# A nanobody against a RelE/StbE family toxin

The target is a bacterial mRNA interferase of the RelE/StbE family, the toxin of a type II toxin-antitoxin system. The site is a set of β-strands, bordered by loops and helices, that mixes acidic and hydrophobic side chains.

Target sequence: MKAYEIQLSTRAKKQLKKLNPQIRDNIIPEIQKLATERFPNQFKHLTKHITADYRLRIGDYRVLYDVYDEDKVVLILVVGHRRDVYR

Starting nanobody: QVQLQESGGGLVQPGGSLRLSCAASGRTSRIKSMGWFRQAPGKGREFVASILWSKGIADYTDSVKGRFTISRDNAKNTMYLQMNNLKPEDTATYYCARGRYYGDTISLSDVDHWGQGTQVTVSS

Backbone model:
């Protein structure tokens, strides 16, 4: 199976830049793993969230994303602390 | 190949409204993002608004927030820009743009197809 391309929204790019570097260094590799496994064990399908279809849990942090299987793209929409990311 | 056709421009008084349309036609891959740019005489093209096609998530330049609304009709492959409370500084040629990437916004360098443009003039 070919790897998916990881694309980031403008919002997600800004959120990653604002993270503490140690937290960002933990999150970026997990985002990159979505290229070869778009639905890992720590994912969840978000049925009530209007902005994103899926989330990836990394400790207290969340990555909200969509998947475009026909184009083999994972779009990262939001990155942030679990208390903030669903708003 | 891909064709983008704008319509809905015209002459309007300050405070007035116009609705622009952009129909995408031809043999097309899946639409990812689309948007509107504008160009006043003697200036470069500037971003106005964009929409992530699958989700309808929009982005706007600050000067049009609250006045302009971008939307799309997936069944007709058509994007719209509702422009309310128009001001003389909105006078420009408005271009429909198709973006190369998925995303909530479109950088000028990431536009892969342009429309021919439609003139919007806001004058007394």
């Amino acid at each position: 199976m070919k790897a998916y391309e990881i694309q980031l929204s403008t919002r997600a790019k800004k959120q990653l830049k604002k993270l503490n570097p140690q937290i960002r260094d933990n999150i970026i590799p997990e985002i990159q793993k979505l290229a070869t496994e778009r639905f890992p064990n720590q994912f969840k399908h978000l049925t009530k969230h209007i902005t994103a279809d899926y989330r990836l849990r990394i400790g207290d942090y969340r990555v909200l994303y969509d998947v475009y299987d026909e184009d083999k793209v994972v779009l990262i929409l939001v990155v942030g602390h679990r208390r903030d990311v669903y708003r | 190949q891909v064709q983008l056709q704008e319509s809905g421009g015209g002459l309007v008084q300050p405070g007035g409204s116009l609705r622009l349309s952009c129909a995408a036609s031809g043999r097309t891959s899946r639409i990812k993002s689309m948007g509107w740019f504008r160009q006043a005489p003697g200036k470069g093209r500037e971003f106005v608004a964009s929409i992530l096609w699958s989700k309808g998530i929009a982005d706007y330049t600050d000067s049009v927030k609250g006045r302009f609304t971008i939307s799309r009709d997936n069944a007709k492959n058509t994007m719209y820009l509702q422009m309310n409370n128009l001001k003389p500084e909105d006078t420009a040629t408005y271009y429909c743009a198709r973006g190369r990437y998925y995303g909530d916004t479109i950088s000028l360098s990431d536009v892969d197809h342009w429309g021919q443009g439609t003139q919007v003039t806001v004058s007394s």

Numbering is sequential along each chain, with no antibody scheme applied. All structures and outcomes here come from computation and remain unverified by experiment.

At the start, the binder's CDR1 reaches target Glu70, CDR2 meets Asp53, Asp66, Tyr68 and Leu75, and CDR3 lies against Gln7, Thr10 and a patch around Val73.

## R30S

If you make R30S in this binder, predicted binding stays about the same. Binder Arg30, in CDR1, forms a salt bridge with target Glu70, and serine replaces it with a hydrogen bond. That polar contact may be enough here. The starting design stays.

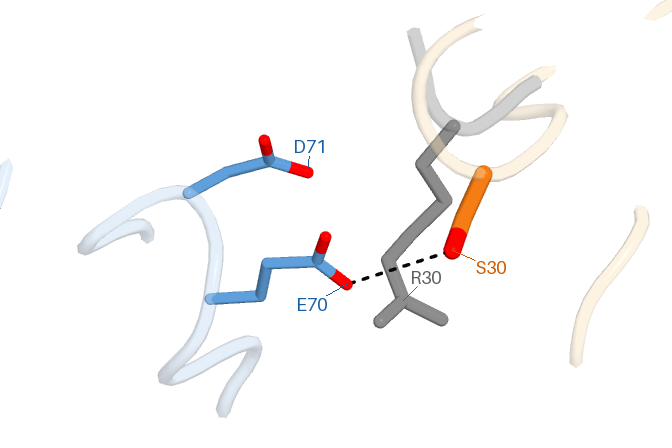
R30S near target Glu70 and Asp71, with the old side chain gray, the new one orange and target residues blue. Here and below, any dashes link polar atoms that lie close in one sampled model; a bond that most other predictions lack is treated as absent in the text.

## K55R and Y101K

The computed effect of K55R with Y101K is favorable. In CDR2, binder Lys55 pairs with target Asp53 and Asp66. Arginine keeps those salt bridges, adds hydrogen bonds to the backbone of His49 and Ile50, and packs against Thr51 and Ala52. In CDR3, Lys101 rests on target Gln7 as the tyrosine does. Arginine's broad, donor-rich guanidinium group is a plausible source of the gain, though the edits are not separated. Both carry forward.

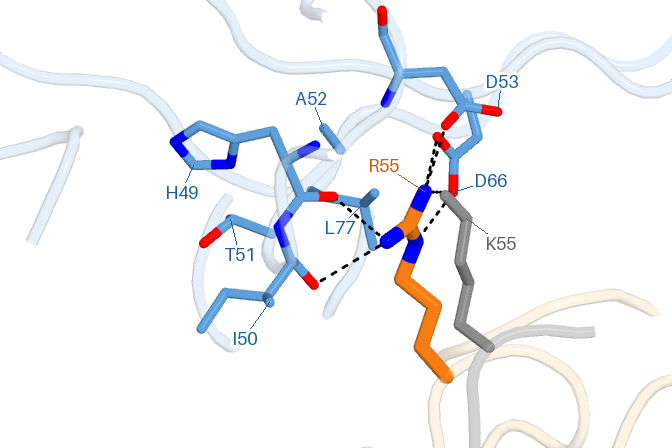
K55R beside target residues His49 to Asp53, Asp66 and Leu77.

## Y102L and D104A

Our calculations indicate that Y102L with D104A disfavors complex formation. Binder Tyr102 lies against target Tyr68, Asp71 and Val73, and hydrogen-bonds to Asp71 and, through the backbone, to Gln7. Binder Asp104 bonds to the backbone of target Thr10. The variant has no reliable pose. Both replacements remove polar groups from CDR3, so either could be responsible, and neither is kept.

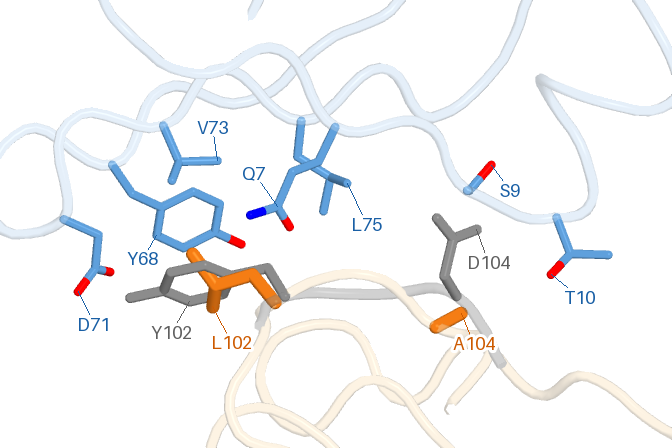
Y102L and D104A among target Gln7, Ser9, Thr10, Tyr68, Asp71, Val73 and Leu75.

## R55S

When introduced into this binder, R55S impairs predicted binding. The model can no longer place the nanobody with confidence. Serine is presumably too short to bridge the target's aspartates and neighboring loop as arginine does, and it has no charge to offer. Arg55 stays.

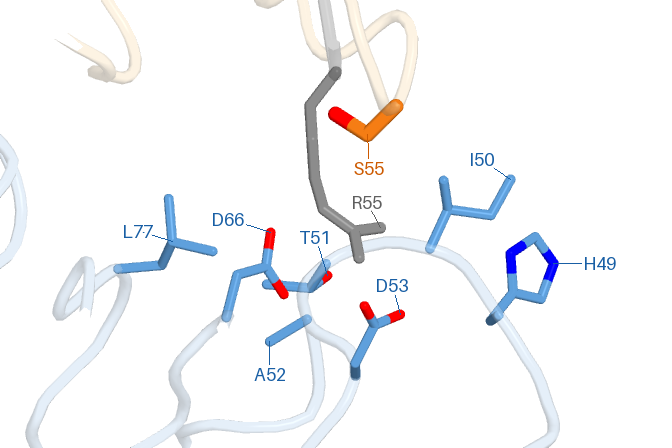
R55S beside target residues His49 to Asp53, Asp66 and Leu77.

## L52P and R55K

The L52P/R55K variant loses a great deal of predicted affinity. Binder Leu52 normally sits against target Leu75, while Arg55 engages the aspartates and loop, but no dependable pose survives. Lysine is tolerated at 55 in the starting design, which casts suspicion on proline distorting CDR2, although the pair cannot settle this. Both are dropped.

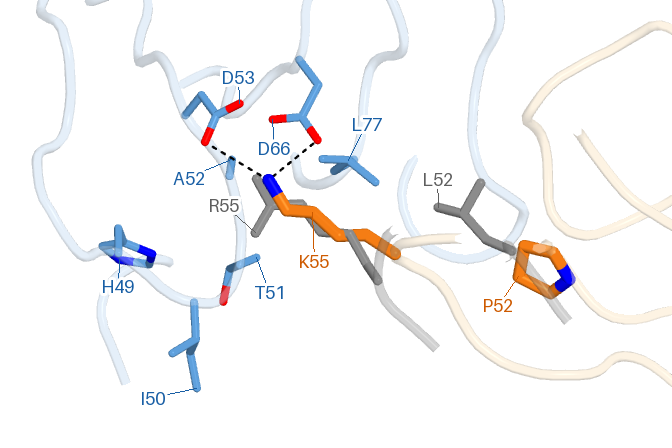
R55K, made with L52P, near target residues His49 to Asp53, Asp66 and Leu77.

## S54R and D59L

With S54R and D59L, the binder likely ranks above the best design so far. Binder Ser54 hydrogen-bonds to target Tyr68. Arginine instead packs against that ring and joins Arg55 in pairing with Asp53 and Asp66. Binder position 59 only grazes target Thr10, whether aspartate or leucine. Both CDR2 edits make the binder more positive, which may suit this acidic surface, and both carry forward.

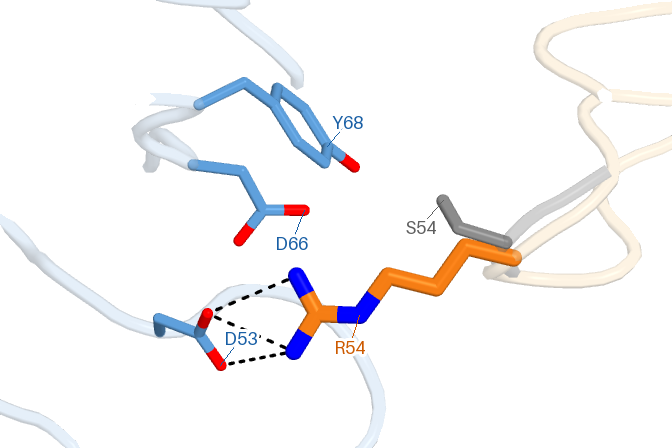
S54R with target Asp53, Asp66 and Tyr68.

## R54Y

If you make R54Y, predicted binding goes down. Tyrosine hydrogen-bonds to target Asp53 and packs against Asp66 and Tyr68, but arginine's salt bridges are gone, as is a hydrogen bond from binder Thr105 to target Thr10. A neutral ring seems a poor substitute for charge here, and Arg54 stays.

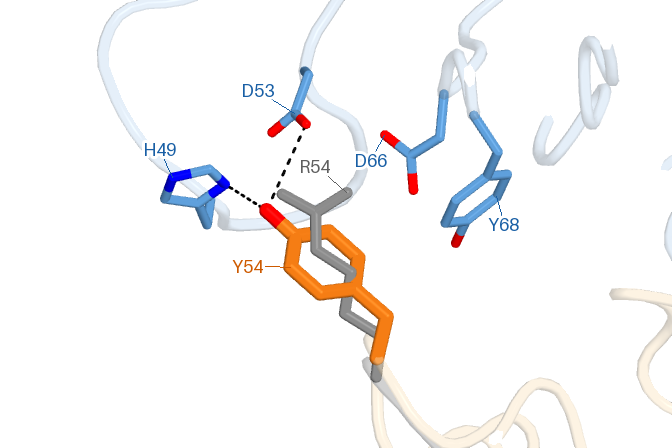
R54Y with target His49, Asp53, Asp66 and Tyr68.

## R30Y and R55S

The modelled effect of R30Y with R55S is strongly detrimental. The edits remove the arginine that meets target Glu70 and Tyr68 and the one that spans the aspartates and loop, leaving no credible pose. R55S is already unfavorable alone, so the tyrosine's share is uncertain. Neither is kept.

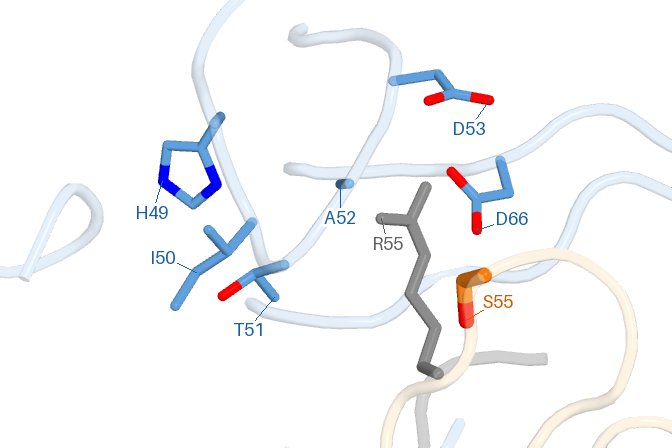
R55S, made with R30Y, near target residues His49 to Asp53 and Asp66.

## R54F and D104E

Our calculations indicate that R54F with D104E strongly disfavors complex formation. Again the binder's position is unresolved. Phenylalanine cannot replace Arg54's salt bridges to target Asp53 and Asp66. Glutamate keeps Asp104's charge but may be too long for its hydrogen bonds to target Thr10. The loss cannot be apportioned, and both are dropped.

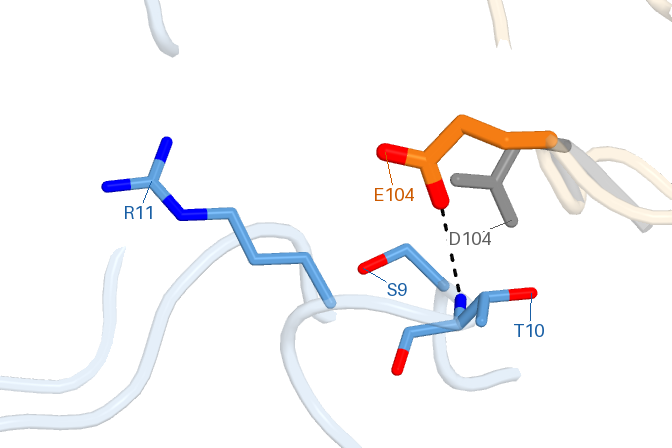
D104E, made with R54F, near target Ser9, Thr10 and Arg11.

## L52M

When introduced into this binder, L52M greatly improves predicted binding. Both leucine and methionine pack against target Leu75, and the only other change is that binder Asp104 stops touching target Ser9. The contacts do not explain so large a gain, though a flexible, unbranched side chain might fit the hydrophobic surface more closely. Met52 carries forward.

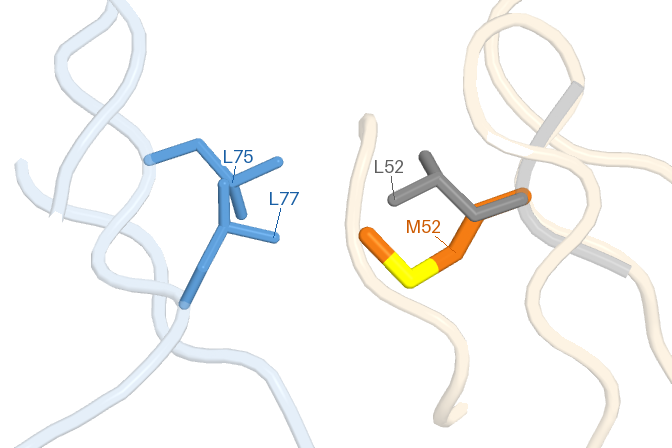
L52M beside target Leu75 and Leu77.

## Y102K

The Y102K variant loses much of its predicted affinity. Lysine keeps the backbone hydrogen bond to target Gln7 and still touches Tyr68, Asp71 and Val73. It even turns the hydrogen bond with Asp71 into a salt bridge, but it loses Leu75. This partly hydrophobic patch probably rewards a broad ring more than a charge. Tyr102 stays.

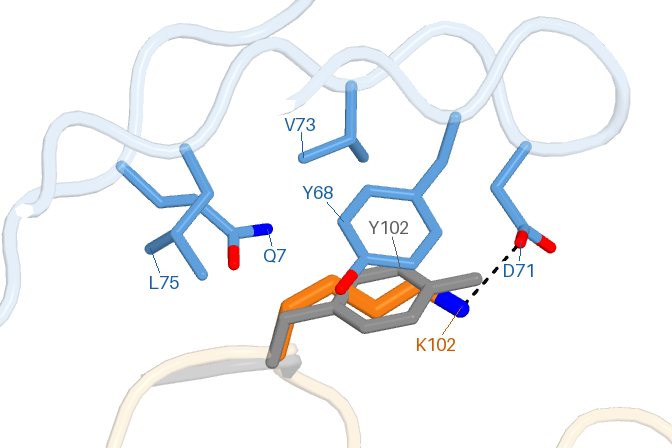
Y102K among target Gln7, Tyr68, Asp71, Val73 and Leu75.

## R30L and K32F

With R30L and K32F, the binder likely ranks far below the best design so far. By now, binder Arg30 forms salt bridges with target Glu70 and Asp71, and binder Lys32 with Asp71. Neither hydrophobic replacement holds a lasting contact, and binder Leu59 also leaves target Thr10. CDR1 apparently needs some polar link to these acids. Both edits are dropped.

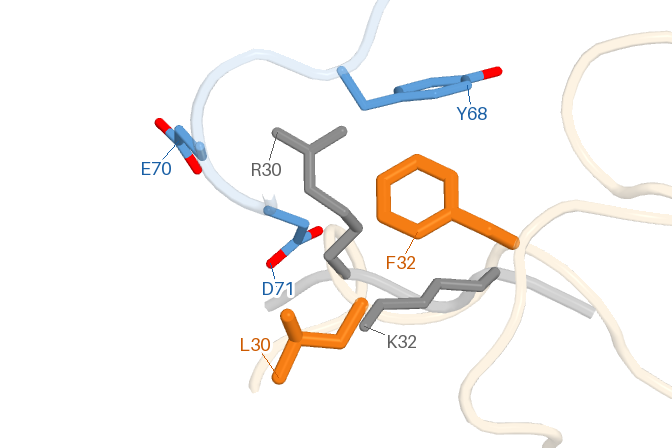
R30L and K32F near target Tyr68, Glu70 and Asp71.

## K32P

If you make K32P, predicted binding hardly moves. Proline gives up the salt bridge to target Asp71 and makes no stable contact of its own. That bridge therefore looks dispensable, perhaps because binder Arg30 and Tyr102 also engage Asp71. With no gain, Lys32 stays.

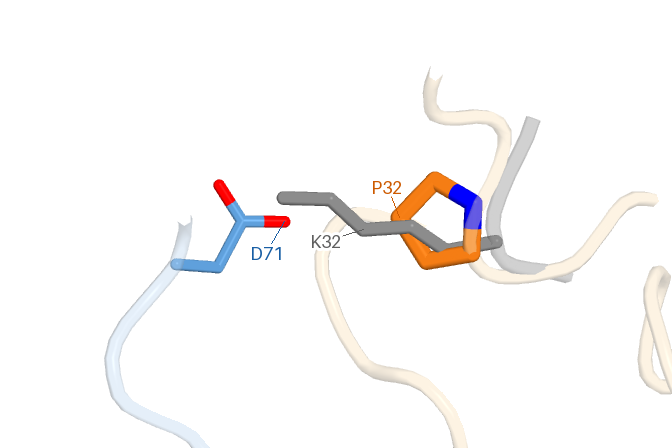
K32P near target Asp71.

## Y102K and G103Q

The computed effect of Y102K with G103Q is strongly detrimental. Lys102 again gains a salt bridge to target Asp71 and loses Leu75. Binder Gly103 only skims target Gln7, Leu8 and Leu75, whereas glutamine packs against Gln7 and makes a backbone hydrogen bond to it. These additions do not rescue the tyrosine's loss, and neither edit is kept.

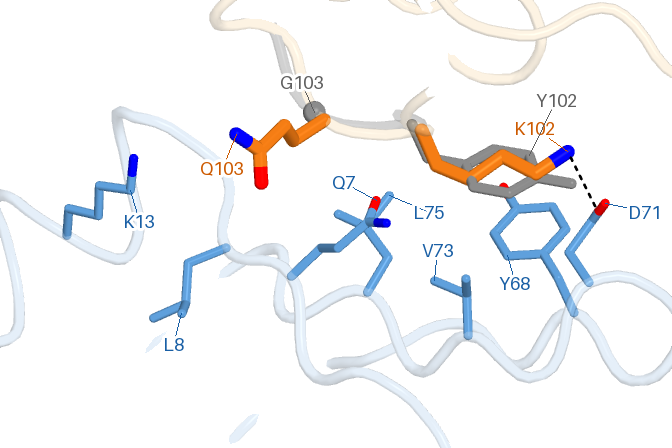
Y102K and G103Q among target Gln7, Leu8, Lys13, Tyr68, Asp71, Val73 and Leu75.

## R54S and K101R

Our calculations indicate that R54S with K101R disfavors complex formation. Serine recovers its hydrogen bond to target Tyr68 but forfeits the salt bridges to Asp53 and Asp66. Binder Lys101 now pairs with target Glu5 and rests on Gln7, and arginine does the same, so position 54 is the likelier cause. Binder Arg30, Arg55 and Leu59 also shed contacts. Both edits are dropped.

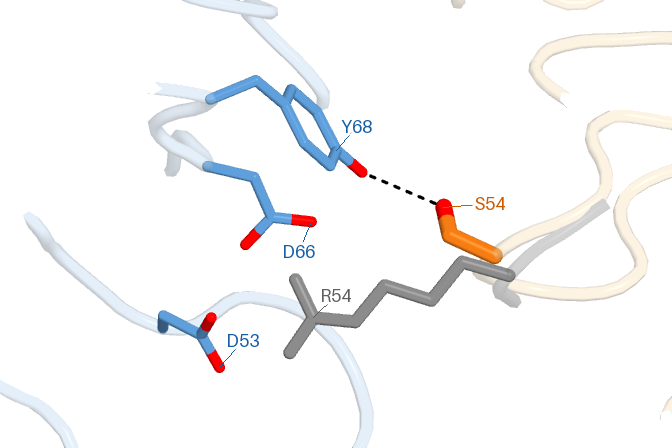
R54S, made with K101R, beside target Asp53, Asp66 and Tyr68.

## R54S

When introduced alone, R54S impairs predicted binding. Serine again trades the salt bridges for a hydrogen bond to target Tyr68. Elsewhere, binder Arg30 loses target Asp71, Leu59 loses Thr10, and Tyr102 loses Leu75. This isolates Arg54's contribution and suggests that it helps seat the other loops too. Arg54 stays.

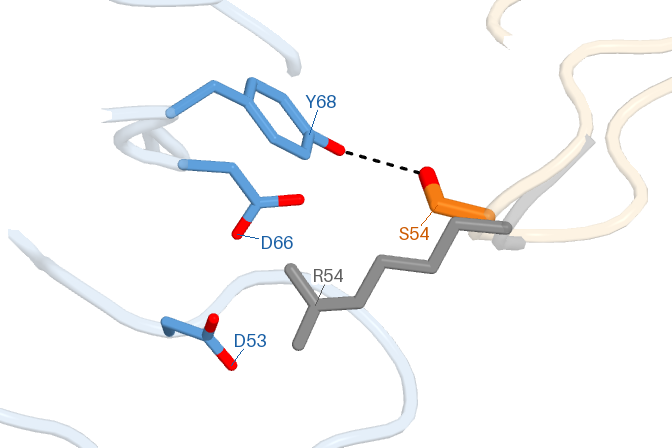
R54S beside target Asp53, Asp66 and Tyr68.

## What this target wants from a binder

The best design overall carries L52M, S54R, K55R, D59L and Y101K. It is predicted to bind far better than the start, with moderate confidence in the modelled interface.

Final nanobody: QVQLQESGGGLVQPGGSLRLSCAASGRTSRIKSMGWFRQAPGKGREFVASIMWRRGIALYTDSVKGRFTISRDNAKNTMYLQMNNLKPEDTATYYCARGRKYGDTISLSDVDHWGQGTQVTVSS

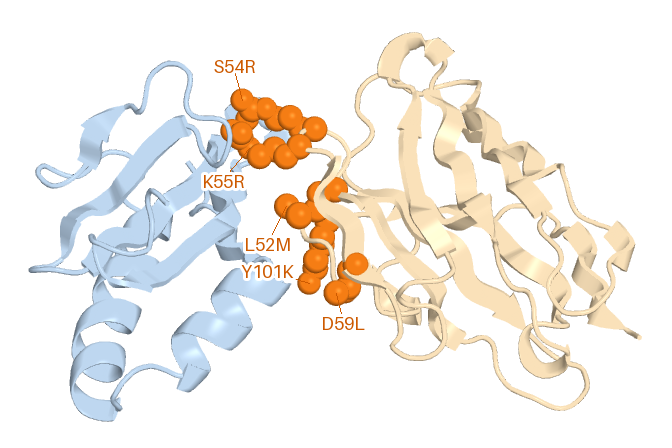
The final complex, with the target pale blue, the binder pale orange and side chains that differ from the start as orange spheres.

The predictions favor arginines at binder positions 54 and 55, facing target Asp53 and Asp66, with Arg55 also reaching the adjacent loop backbone. They favor methionine at 52 against target Leu75, and tyrosine at 102 across Tyr68, Asp71, Val73 and Leu75.

At the edges, they support keeping a polar residue at binder position 30 near target Glu70, while Lys32 appears optional. Binder Asp104 at target Thr10 is worth preserving, though it is only ever changed alongside another residue. The individual value of Leu59 and Lys101 is likewise unresolved.

The predictions argue against serine at 54 or 55, aromatic rings at 54, lysine at 102, and hydrophobic residues at both 30 and 32, with proline at 52 also suspect. Positive charge is favored where the target's acids cluster, but not at the cost of packing on its hydrophobic patch.